# An antibody Fv at the surface of the sulfurtransferase GlpE

## The starting design and its pose

The starting design was an antibody Fv modelled against a helix and adjoining loops of the bacterial thiosulfate sulfurtransferase GlpE. All structures and effects on binding were computed rather than measured. Numbering is sequential along each chain, and residues without a VH or VL label belong to GlpE.

Target sequence: MSTFKHLSVDQAQQLLQDDNCQIVDIRDQQSYSLNHIEGATHLHNENVAGFVDAADKNAPLIVYCYHGNSSQGAAQYFANQGFAEVYSMDGGFEQWRQLYPSVSDN

Starting design: VH: QVQLVESGGGVVQPGRSLRLSCASSGFTYDDVPMHWVRQPPGKGLEWVAFISSDGSKKYYSDSVKGRFTISRDNSKNTVYLQMNSLRAEDTALYYCARPDEDDLFSTLMLYWGQGTLVTVSS VL: EIVLTQSPSSLSASVQDRVTITCRASQVVSVFLAWFQQKPGKAPKLLIYAGILLQSGVPSRFRGSGSGTDFTLTISSLQPEDFATYYCQQYYSFPLTFGGGTKVDIK

Predicted starting complex, target first:
């Protein structure tokens, strides 16, 4: 069975130095707009199918939520959709924001 | 400290109506989808109804379609189940349940209340 | 409507036994299958979601496996507190449905 891997916040920061890495934020719209990881696409039930159809499934994909729990279910879904390298970020955005910069929705 | 509390259950005659409430407290975000699930005494679980976070999408089991209506008042963090034309087979413990605030698909029943009992008998 | 068939409907086992419960869906549900534990007088508790993922706080002796239509819950070493009824539940499409349940009694 295809499955996802766990990724620490520090490992995510390092992986994101690669221009090829994709990152998605599955938190609510308001939380994303207030503060999110630079380059993160906001995903929700209405746009996830479009994302899957358009994405490069051979590129690394990082999925994060608030605390790293809900992102695991989403990451497993993407692994089952044929994404070759899927990560769920442990600690989520709440841990990221303590250690690394973030951006507001422009 | 998060809590879901169902209320409004009781004993009613067939053909009558009841309205159940599900109040949430202690959650960081309350504008999430909600479910009703029922369990007849000594029997299994049956999903009853779903409402989306903004109330725009509602789904029902075939056993209750046309008789039950789910609704919500987000200003009160409360979801309702209006149960009309009650039948003996509607006798059950009624739970509400919800996902975490960042569940991408919004259907996982992570948090449950303790239930409110509805008894439909002559 | 997607029908979930659990088997067995009940079983008895000794402490430290390996217990296996199956859930077969009438249609493909991808990974959208959950397992719940319910003890008498209590609300259901989520154990496994997305077919294989262990919910936070659930002991590692619980393991979910399968995808598509055939799913299994395994308890690798049954403990006295595992006496309960277990339900599978699909959340792939509405209407959402539960399996009929498997009652696990400790000998």
């Amino acid at each position: 069975m295809s499955t996802f891997k766990h990724l620490s916040v520090d490992q995510a920061q390092q992986l994101l130095q690669d221009d090829n890495c994709q990152i998605v934020d599955i938190r609510d719209q308001q939380s994303y707009s207030l503060n999110h990881i630079e380059g993160a696409t906001h995903l929700h039930n209405e746009n996830v199918a479009g994302f899957v159809d358009a994405a490069d499934k051979n590129a690394p994909l990082i999925v994060y939520c608030y605390h790293g729990n809900s992102s695991q279910g989403a990451a497993q879904y993407f692994a089952n959709q044929g994404f070759a390298e899927v990560y769920s970020m442990d600690g989520g955005f709440e841990q990221w924001r303590q250690l690394y910069p973030s951006v507001s929705d422009n | 400290q998060v809590q879901l509390v169902e209320s409004g259950g009781g004993v009613v005659q067939p053909g009558r109506s009841l309205r159940l409430s599900c109040a949430s407290s202690g959650f960081t975000y309350d504008d999430v989808p909600m479910h009703w699930v029922r369990q007849p005494p000594g029997k299994g679980l049956e999903w009853v109804a779903f409402i989306s976070s903004d109330g725009s999408k509602k789904y029902y089991s075939d056993s209750v379609k046309g008789r039950f209506t789910i609704s919500r008042d987000n200003s009160k963090n409360t979801v309702y189940l209006q149960m009309n034309s009650l039948r003996a087979e509607d006798t059950a413990l009624y739970y509400c349940a919800r996902p975490d605030e960042d569940d991408l698909f919004s259907t996982l029943m992570l948090y449950w209340g303790q239930g409110t009992l509805v008894t439909v008998s002559s | 409507e997607i029908v979930l068939t659990q088997s067995p409907s009940s079983l008895s086992a000794s402490v430290q036994d390996r217990v296996t419960i199956t859930c077969r869906a009438s249609q493909v549900v991808s990974v959208f299958l959950a397992w719940f534990q319910q003890k008498p007088g209590k609300a259901p508790k989520l154990l496994i979601y997305a077919g294989i993922l262990l919910q936070s706080g659930v002991p590692s002796r619980f393991r979910g496996s399968g995808s598509g239509t055939d799913f299994t819950l395994t308890i690798s070493s049954l403990q006295p507190e595992d006496f309960a009824t277990y339900y599978c539940q699909q959340y792939y499409s509405f209407p959402l449905t539960f399996g009929g349940g498997t009652k696990v009694d400790i000998k």

In CDR-H3, VH Leu104 sat among Ile26, Leu43, His44 and Ala74, and VH Phe105 lay against Tyr77. VH Asp102 rested on Cys65 and Tyr66, hydrogen bonding to the Tyr66 backbone and to Ser70. From CDR-H2, VH Lys57 formed a salt bridge with Glu46.

The light chain followed the helix running from Asn69 to Gln81. VL Tyr49 met Asn69 and Gly73, VL Ala50 and VL Ile52 met Gln76, VL Phe32 met Tyr77, and VL Val31 met Asn80. VL Leu53 bridged Phe4 and Gln72, while VL Ser67 touched Met1. This design served as the first running best.

## The heavy-chain loops

Round 1 combined VH Leu104Pro and VH Phe105Asp in CDR-H3 and was computed to be strongly unfavorable. The original pair had covered a largely nonpolar patch that included Ile26, Leu43, Ala74 and Tyr77. The variant could not be placed reliably, so its contacts were unknown. Proline may have distorted the loop, and aspartate would be costly to bury where a phenyl ring had been.

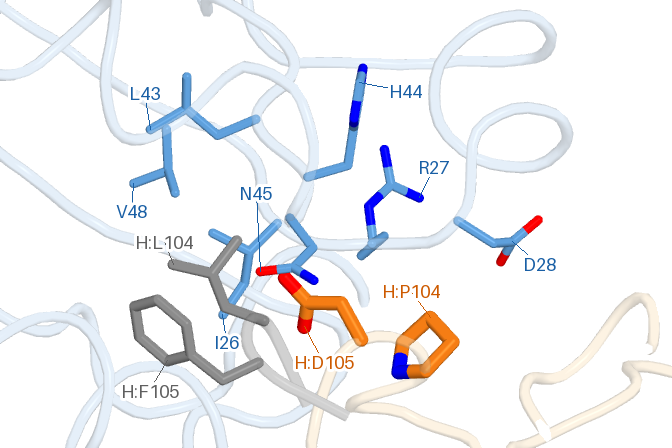
VH Leu104Pro and VH Phe105Asp overlaid on the earlier pose near Ile26, Leu43 and His44, with old side chains gray, new ones orange and target residues blue. Dashes in these pictures mark polar contacts in a single prediction; the text follows the consensus of the predictions, so the two can differ.

In round 2, VH Ser52Trp and VH Leu104Ile made the modelled interaction much weaker. VH Ser52, in CDR-H2, had made no lasting contact, whereas VH Leu104 had nestled against Ile26 and Leu43. No dependable pose emerged. Isoleucine branches closer to the backbone and may have fitted poorly, but the bulk of tryptophan could equally have been responsible.

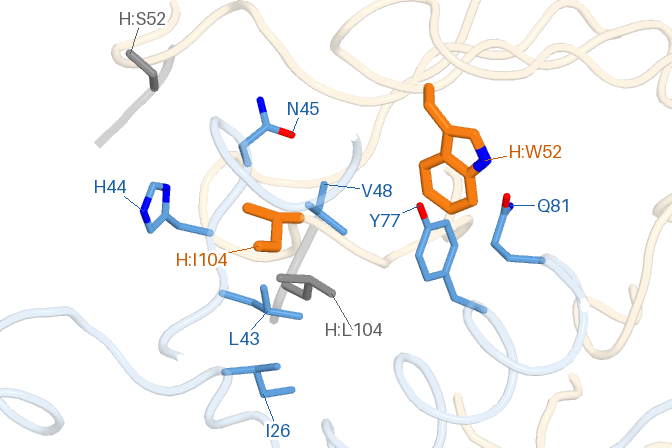
VH Leu104Ile and VH Ser52Trp, shown with Ile26, Leu43, His44 and Tyr77.

Round 3 tested VH Tyr29Ala in CDR-H1, which was predicted to be neutral. The tyrosine had only grazed Asp28, and alanine made no persistent contact. The ring therefore seemed to contribute little in this design, and the change was not carried forward.

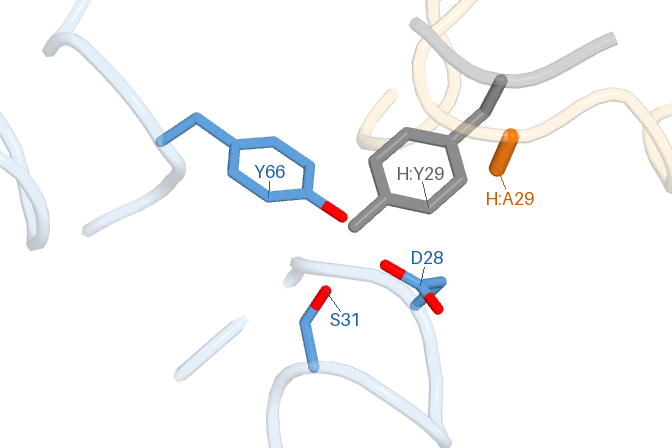
VH Tyr29Ala with Asp28, Ser31 and Tyr66.

## The light chain along the target helix

For the framework change VL Tyr49Ser in round 4, the predicted effect was negative. Tyrosine had covered Gly73 and hydrogen bonded to the Asn69 backbone; the serine variant had no well-defined binding mode. Glycine leaves a flat stretch of helix that suits an aromatic ring, and serine was probably too short to reach it.

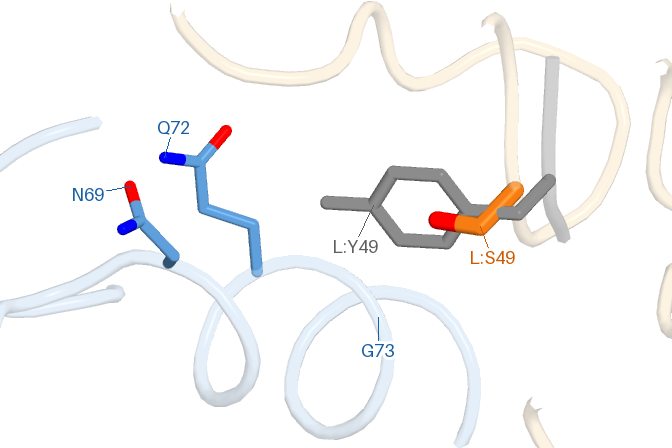
VL Tyr49Ser with Asn69, Gln72 and Gly73.

Round 5 introduced VL Ala50His in CDR-L2, and the modelled interaction got weaker. The alanine methyl group had lain against Gln76. The variant's placement was uncertain, but an imidazole ring may have needed more room than the nearby helix allowed.

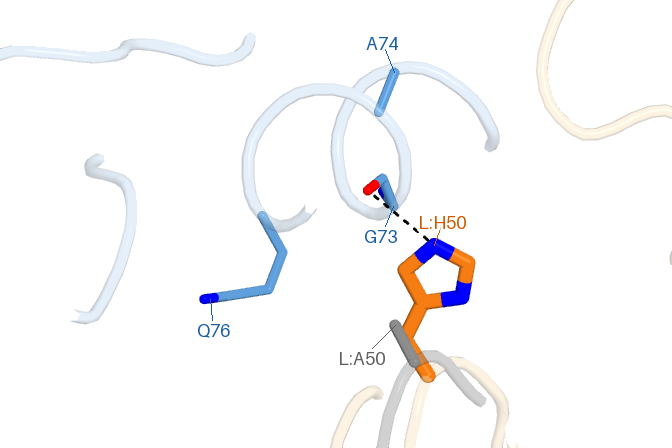
VL Ala50His beside Gly73, Ala74 and Gln76.

In round 6, VH Asp103Asn with VL Ala50Glu was predicted to be highly deleterious. VH Asp103, in CDR-H3, had brushed Ser70, and VL Ala50 had adjoined Gln76. No new contacts could be assigned. Glutamate may have crowded the helix, as proposed for histidine, while also burying a charge, although the heavy-chain change could have contributed.

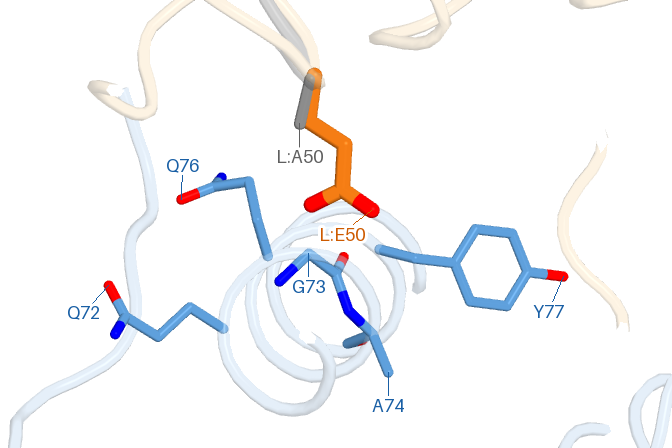
VL Ala50Glu overlaid on the earlier pose near Gly73, Gln76 and Tyr77.

## CDR-H3 and the surrounding loops

Round 7 paired VH Tyr29Asn with VH Asp102Phe and was computed to be very unfavorable. No credible pose was obtained. A phenyl ring cannot reproduce the aspartate's hydrogen bonds to Ser70 and the Tyr66 backbone. Since removing the ring of VH Tyr29 near Asp28 had been tolerated, the aspartate's replacement was the likelier cause, though it was not tested alone.

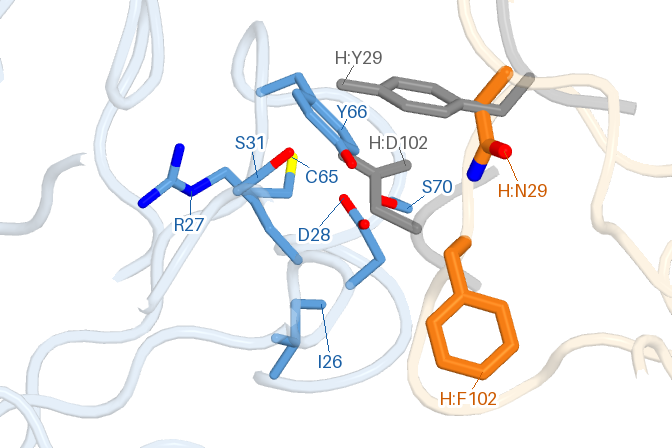
VH Asp102Phe and VH Tyr29Asn with Asp28, Cys65, Tyr66 and Ser70.

With VH Phe105Leu and VL Leu53Val in round 8, the predicted effect was negative. The phenylalanine had leaned on Tyr77, and the CDR-L2 leucine on Phe4 and Gln72. Both replacements were smaller but still hydrophobic. Lost aromatic packing was one possible explanation, but the pose was unresolved and this round could not separate the changes.

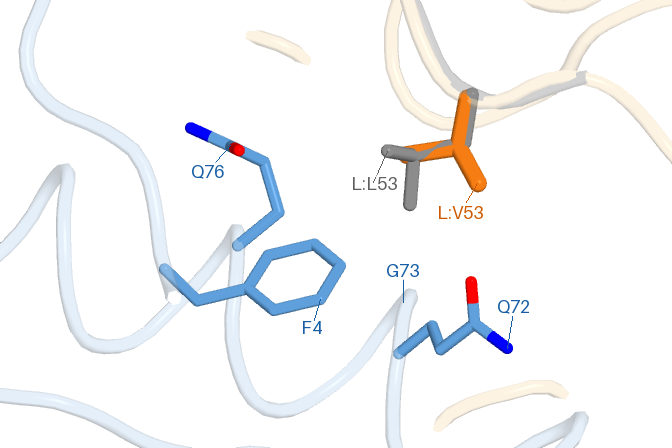
VL Leu53Val overlaid on the earlier pose near Phe4, Gln72 and Gln76.

Round 9 brought VH Asp100Glu and VH Phe105Ser into CDR-H3, weakening the modelled interaction. The aspartate had lain at the fringe of Ser70, and the phenylalanine against Tyr77. The variant could not be positioned with confidence. Serine would offer Tyr77 little nonpolar surface, and the longer acid might also have disturbed the loop.

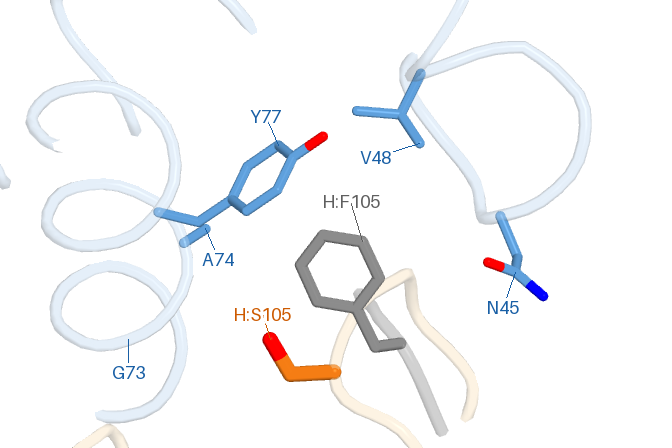
VH Phe105Ser overlaid on the earlier pose near Val48, Ala74 and Tyr77.

In round 10, VH Phe105Pro alone was predicted to be strongly deleterious. Proline removed the ring that had met Tyr77, and it also restricts the backbone and lacks an amide hydrogen. With no trustworthy pose, lost packing and altered loop shape both remained plausible.

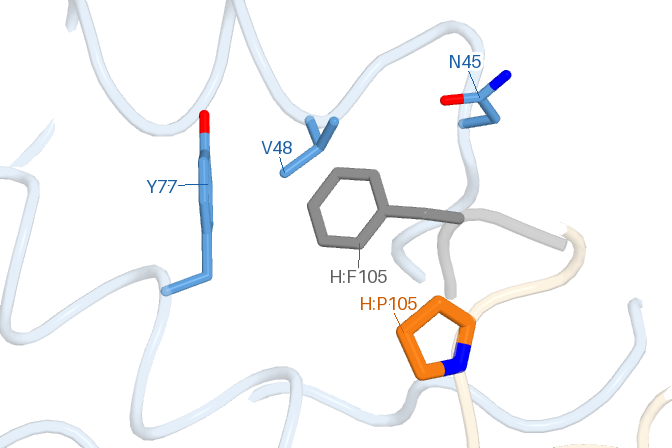
VH Phe105Pro overlaid on the earlier pose near Asn45, Val48 and Tyr77.

Round 11 combined VH Tyr29Phe with VH Phe105Tyr, and the modelled interaction became far weaker. The changes merely removed a hydroxyl from the ring near Asp28 and added one to the ring against Tyr77, yet the binding mode became uncertain. The earlier contacts did not clearly explain so large an effect. The added hydroxyl may have lacked space or a hydrogen-bond partner.

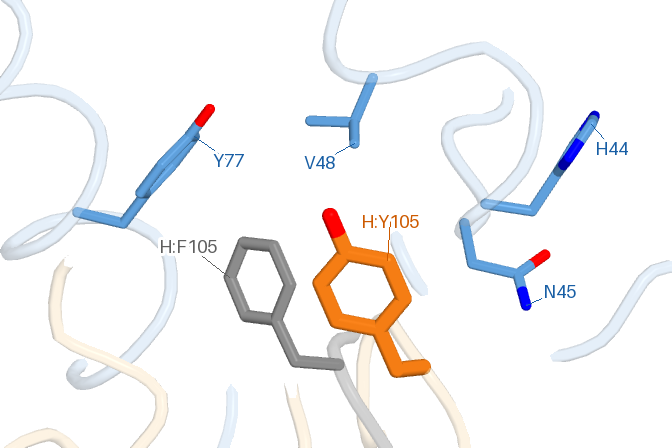
VH Phe105Tyr with His44, Asn45, Val48 and Tyr77.

## The helix from Asn69 to Gln81

Round 12 combined VL Ser30Asp with VL Tyr49Phe and was computed to be strongly favorable. In CDR-L1, serine had only skimmed Asn80, whereas aspartate lay against Tyr77 and hydrogen bonded to Gln81. A carboxylate is a natural acceptor for the amide side chains at this end of the helix. VL Phe49 still covered Gly73 but gave up the hydrogen bond to the Asn69 backbone.

CDR-H3 also shifted. VH Asp102 lost its Cys65 contact and its hydrogen bonds to Tyr66 and Ser70, forming a backbone-to-backbone bond with Asp28 instead. VH Asp103 now touched Ile26 and bonded to Ser70. Neither change could be credited alone, and both entered the new running best.

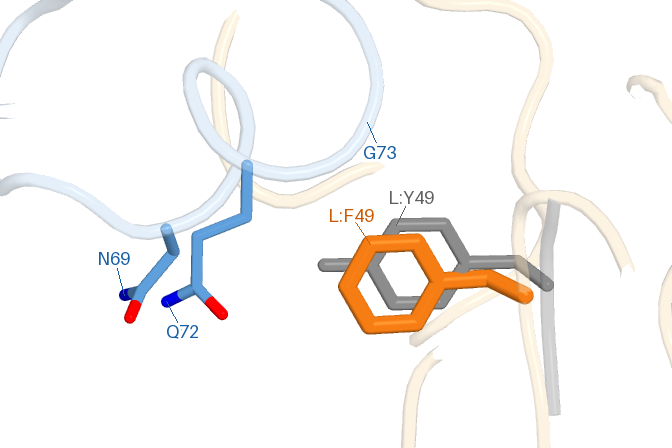
VL Tyr49Phe with Asn69, Gln72 and Gly73.

Round 13 repeated VL Ala50His on this background, and the predicted effect was strongly negative. Alanine had now been only lightly in contact with Gly73, and histidine again left the pose undetermined. Together with the earlier histidine and glutamate variants, this suggested that the position mattered mainly for its small size.

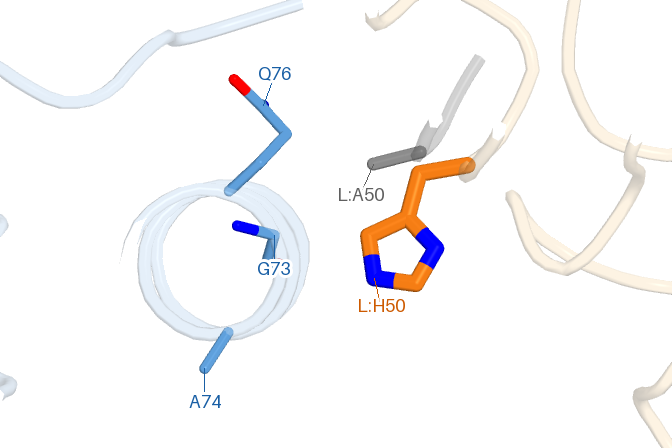
VL Ala50His with Gly73, Ala74 and Gln76.

In round 14, VH Asp30Asn and the reversion VL Phe49Tyr were together computed to be unfavorable. VH position 30, in CDR-H1, had no stable contact as either residue. VL Tyr49 kept Gly73 and recovered its bond to the Asn69 backbone. VH Asp102 returned from Asp28 to Cys65 and Tyr66, while VH Asp103 lost its Ile26 contact and Ser70 bond. Restoring a hydrogen bond thus did not ensure a predicted gain, although the charge removed from CDR-H1 may also have mattered.

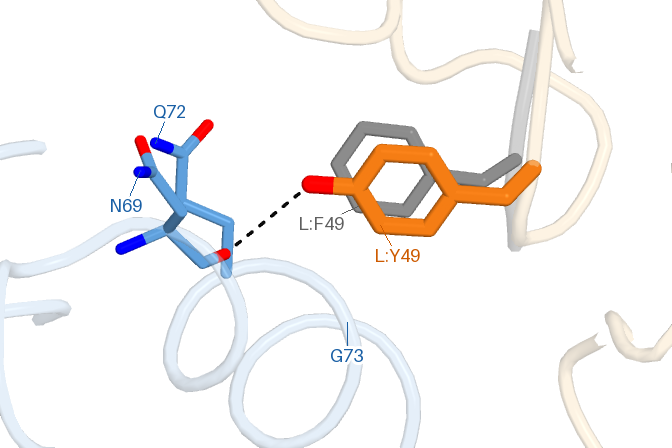
VL Phe49Tyr with Asn69, Gln72 and Gly73.

Round 15 tested VL Leu53Val alone, which was predicted to be highly beneficial. Valine kept the same partners as leucine, Phe4 and Gln72, so the local contacts did not explain the gain. Its shorter side chain may have let the Fv settle differently against the helix. Across the interface, VH Tyr29 came to rest on Asp28, and VH Asp102 traded its Asp28 backbone bond for packing against Arg27 and Cys65. VH Asp103 lost its Ile26 contact and Ser70 bond.

The change joined the running best. Its result pointed to VH Phe105Leu as the probable liability in round 8, though the backgrounds differed.

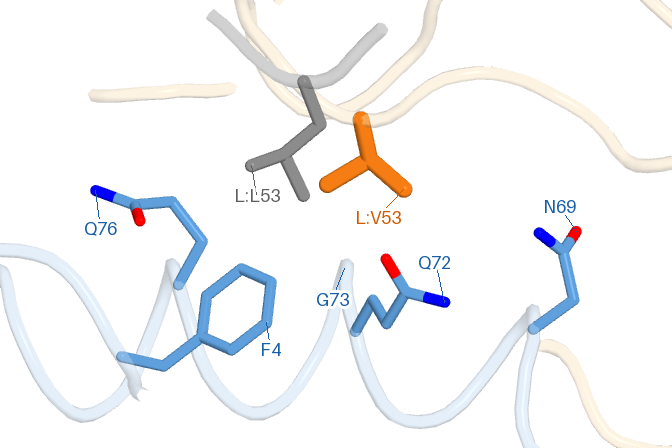
VL Leu53Val with Phe4, Asn69, Gln72 and Gln76.

Round 16 applied the reversions VL Asp30Ser and VL Phe49Tyr, and the modelled interaction got much weaker. In the running best, VL Asp30 had hydrogen bonded to Asn80 and Gln81; serine kept only the Asn80 bond. VL Phe49 had lain on Asn69 and Gly73, while tyrosine stayed on Gly73 and bonded to the Asn69 backbone. VH Asp102 exchanged packing on Arg27 for Ser70, VL Val31 left Gln76, and VL Ala50 moved from Gly73 to Gln76. The aspartate and phenylalanine pair evidently still mattered alongside VL Val53.

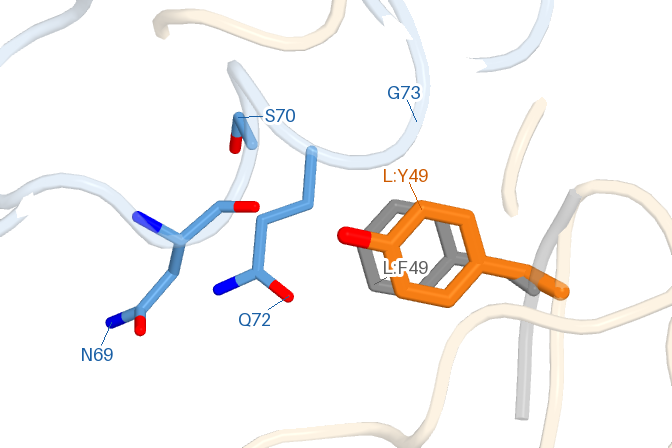
VL Phe49Tyr with Asn69, Ser70, Gln72 and Gly73.

In round 17, VH Thr107Gly with VL Phe49Tyr was predicted to be strongly deleterious. Neither residue at VH position 107 steadily engaged the target, and the tyrosine again bonded to the Asn69 backbone. VH Asp103 gained a hydrogen bond to Ser70, and VH Leu104 gained a backbone bond to Ile26 and contact with Asn45. However, VH Tyr29 left Asp28, and VH Asp102 left Arg27 and Cys65. Glycine may have loosened CDR-H3, or the tyrosine hydroxyl may have cost more to desolvate than its bond repaid. The running best was retained.

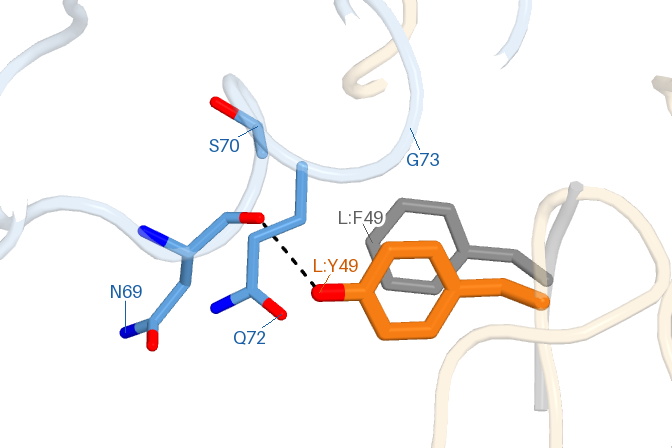
VL Phe49Tyr beside Asn69, Ser70 and Gly73.

## The interface as a whole

The best design overall came from round 15 and carried VL Ser30Asp, VL Tyr49Phe and VL Leu53Val. Its modelled interaction was much stronger than that of the starting design, and its interface was predicted with confidence.

Final design: VH: QVQLVESGGGVVQPGRSLRLSCASSGFTYDDVPMHWVRQPPGKGLEWVAFISSDGSKKYYSDSVKGRFTISRDNSKNTVYLQMNSLRAEDTALYYCARPDEDDLFSTLMLYWGQGTLVTVSS VL: EIVLTQSPSSLSASVQDRVTITCRASQVVDVFLAWFQQKPGKAPKLLIFAGIVLQSGVPSRFRGSGSGTDFTLTISSLQPEDFATYYCQQYYSFPLTFGGGTKVDIK

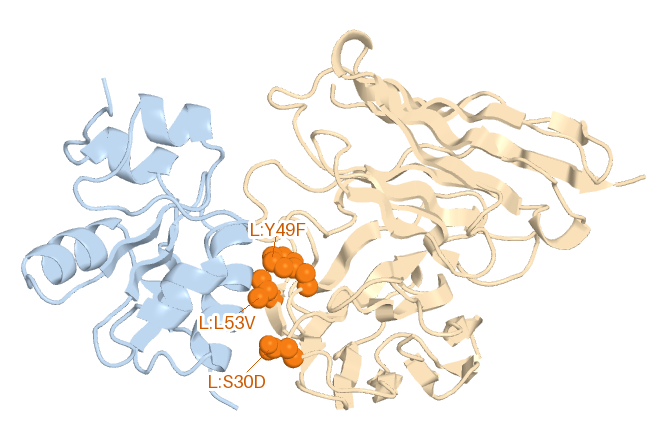
The final complex, with GlpE pale blue, the Fv pale orange and the side chains that differ from the start as orange spheres.

The predictions favored keeping the CDR-H3 core. VH Leu104 filled a mostly hydrophobic site formed by Ile26, Leu43, His44, Val48, Ala74 and Phe78, with a backbone bond to Asn45. VH Phe105 supplied a nonpolar ring against Val48 and Tyr77, and VH Asp102 supplied a short hydrogen-bond acceptor for Ser70 and the Tyr66 backbone. The salt bridge from VH Lys57 to Glu46 remained but was never tested.

Along the helix, the predictions favored aspartate at VL 30, facing Asn80 and Gln81, together with phenylalanine at VL 49 over Asn69 and Gly73. They also favored compact side chains in CDR-L2: alanine at VL 50, and valine at VL 53 against Phe4 and Gln72.

Single changes argued against histidine at VL 50, serine at VL 49 and proline at VH 105. Paired changes argued, less directly, against other replacements in the CDR-H3 core and against restoring the hydroxyl at VL 49. Overall, the computed preference was for close nonpolar packing at the center, with polar side chains meeting the Tyr66 loop and the amide-rich end of the helix.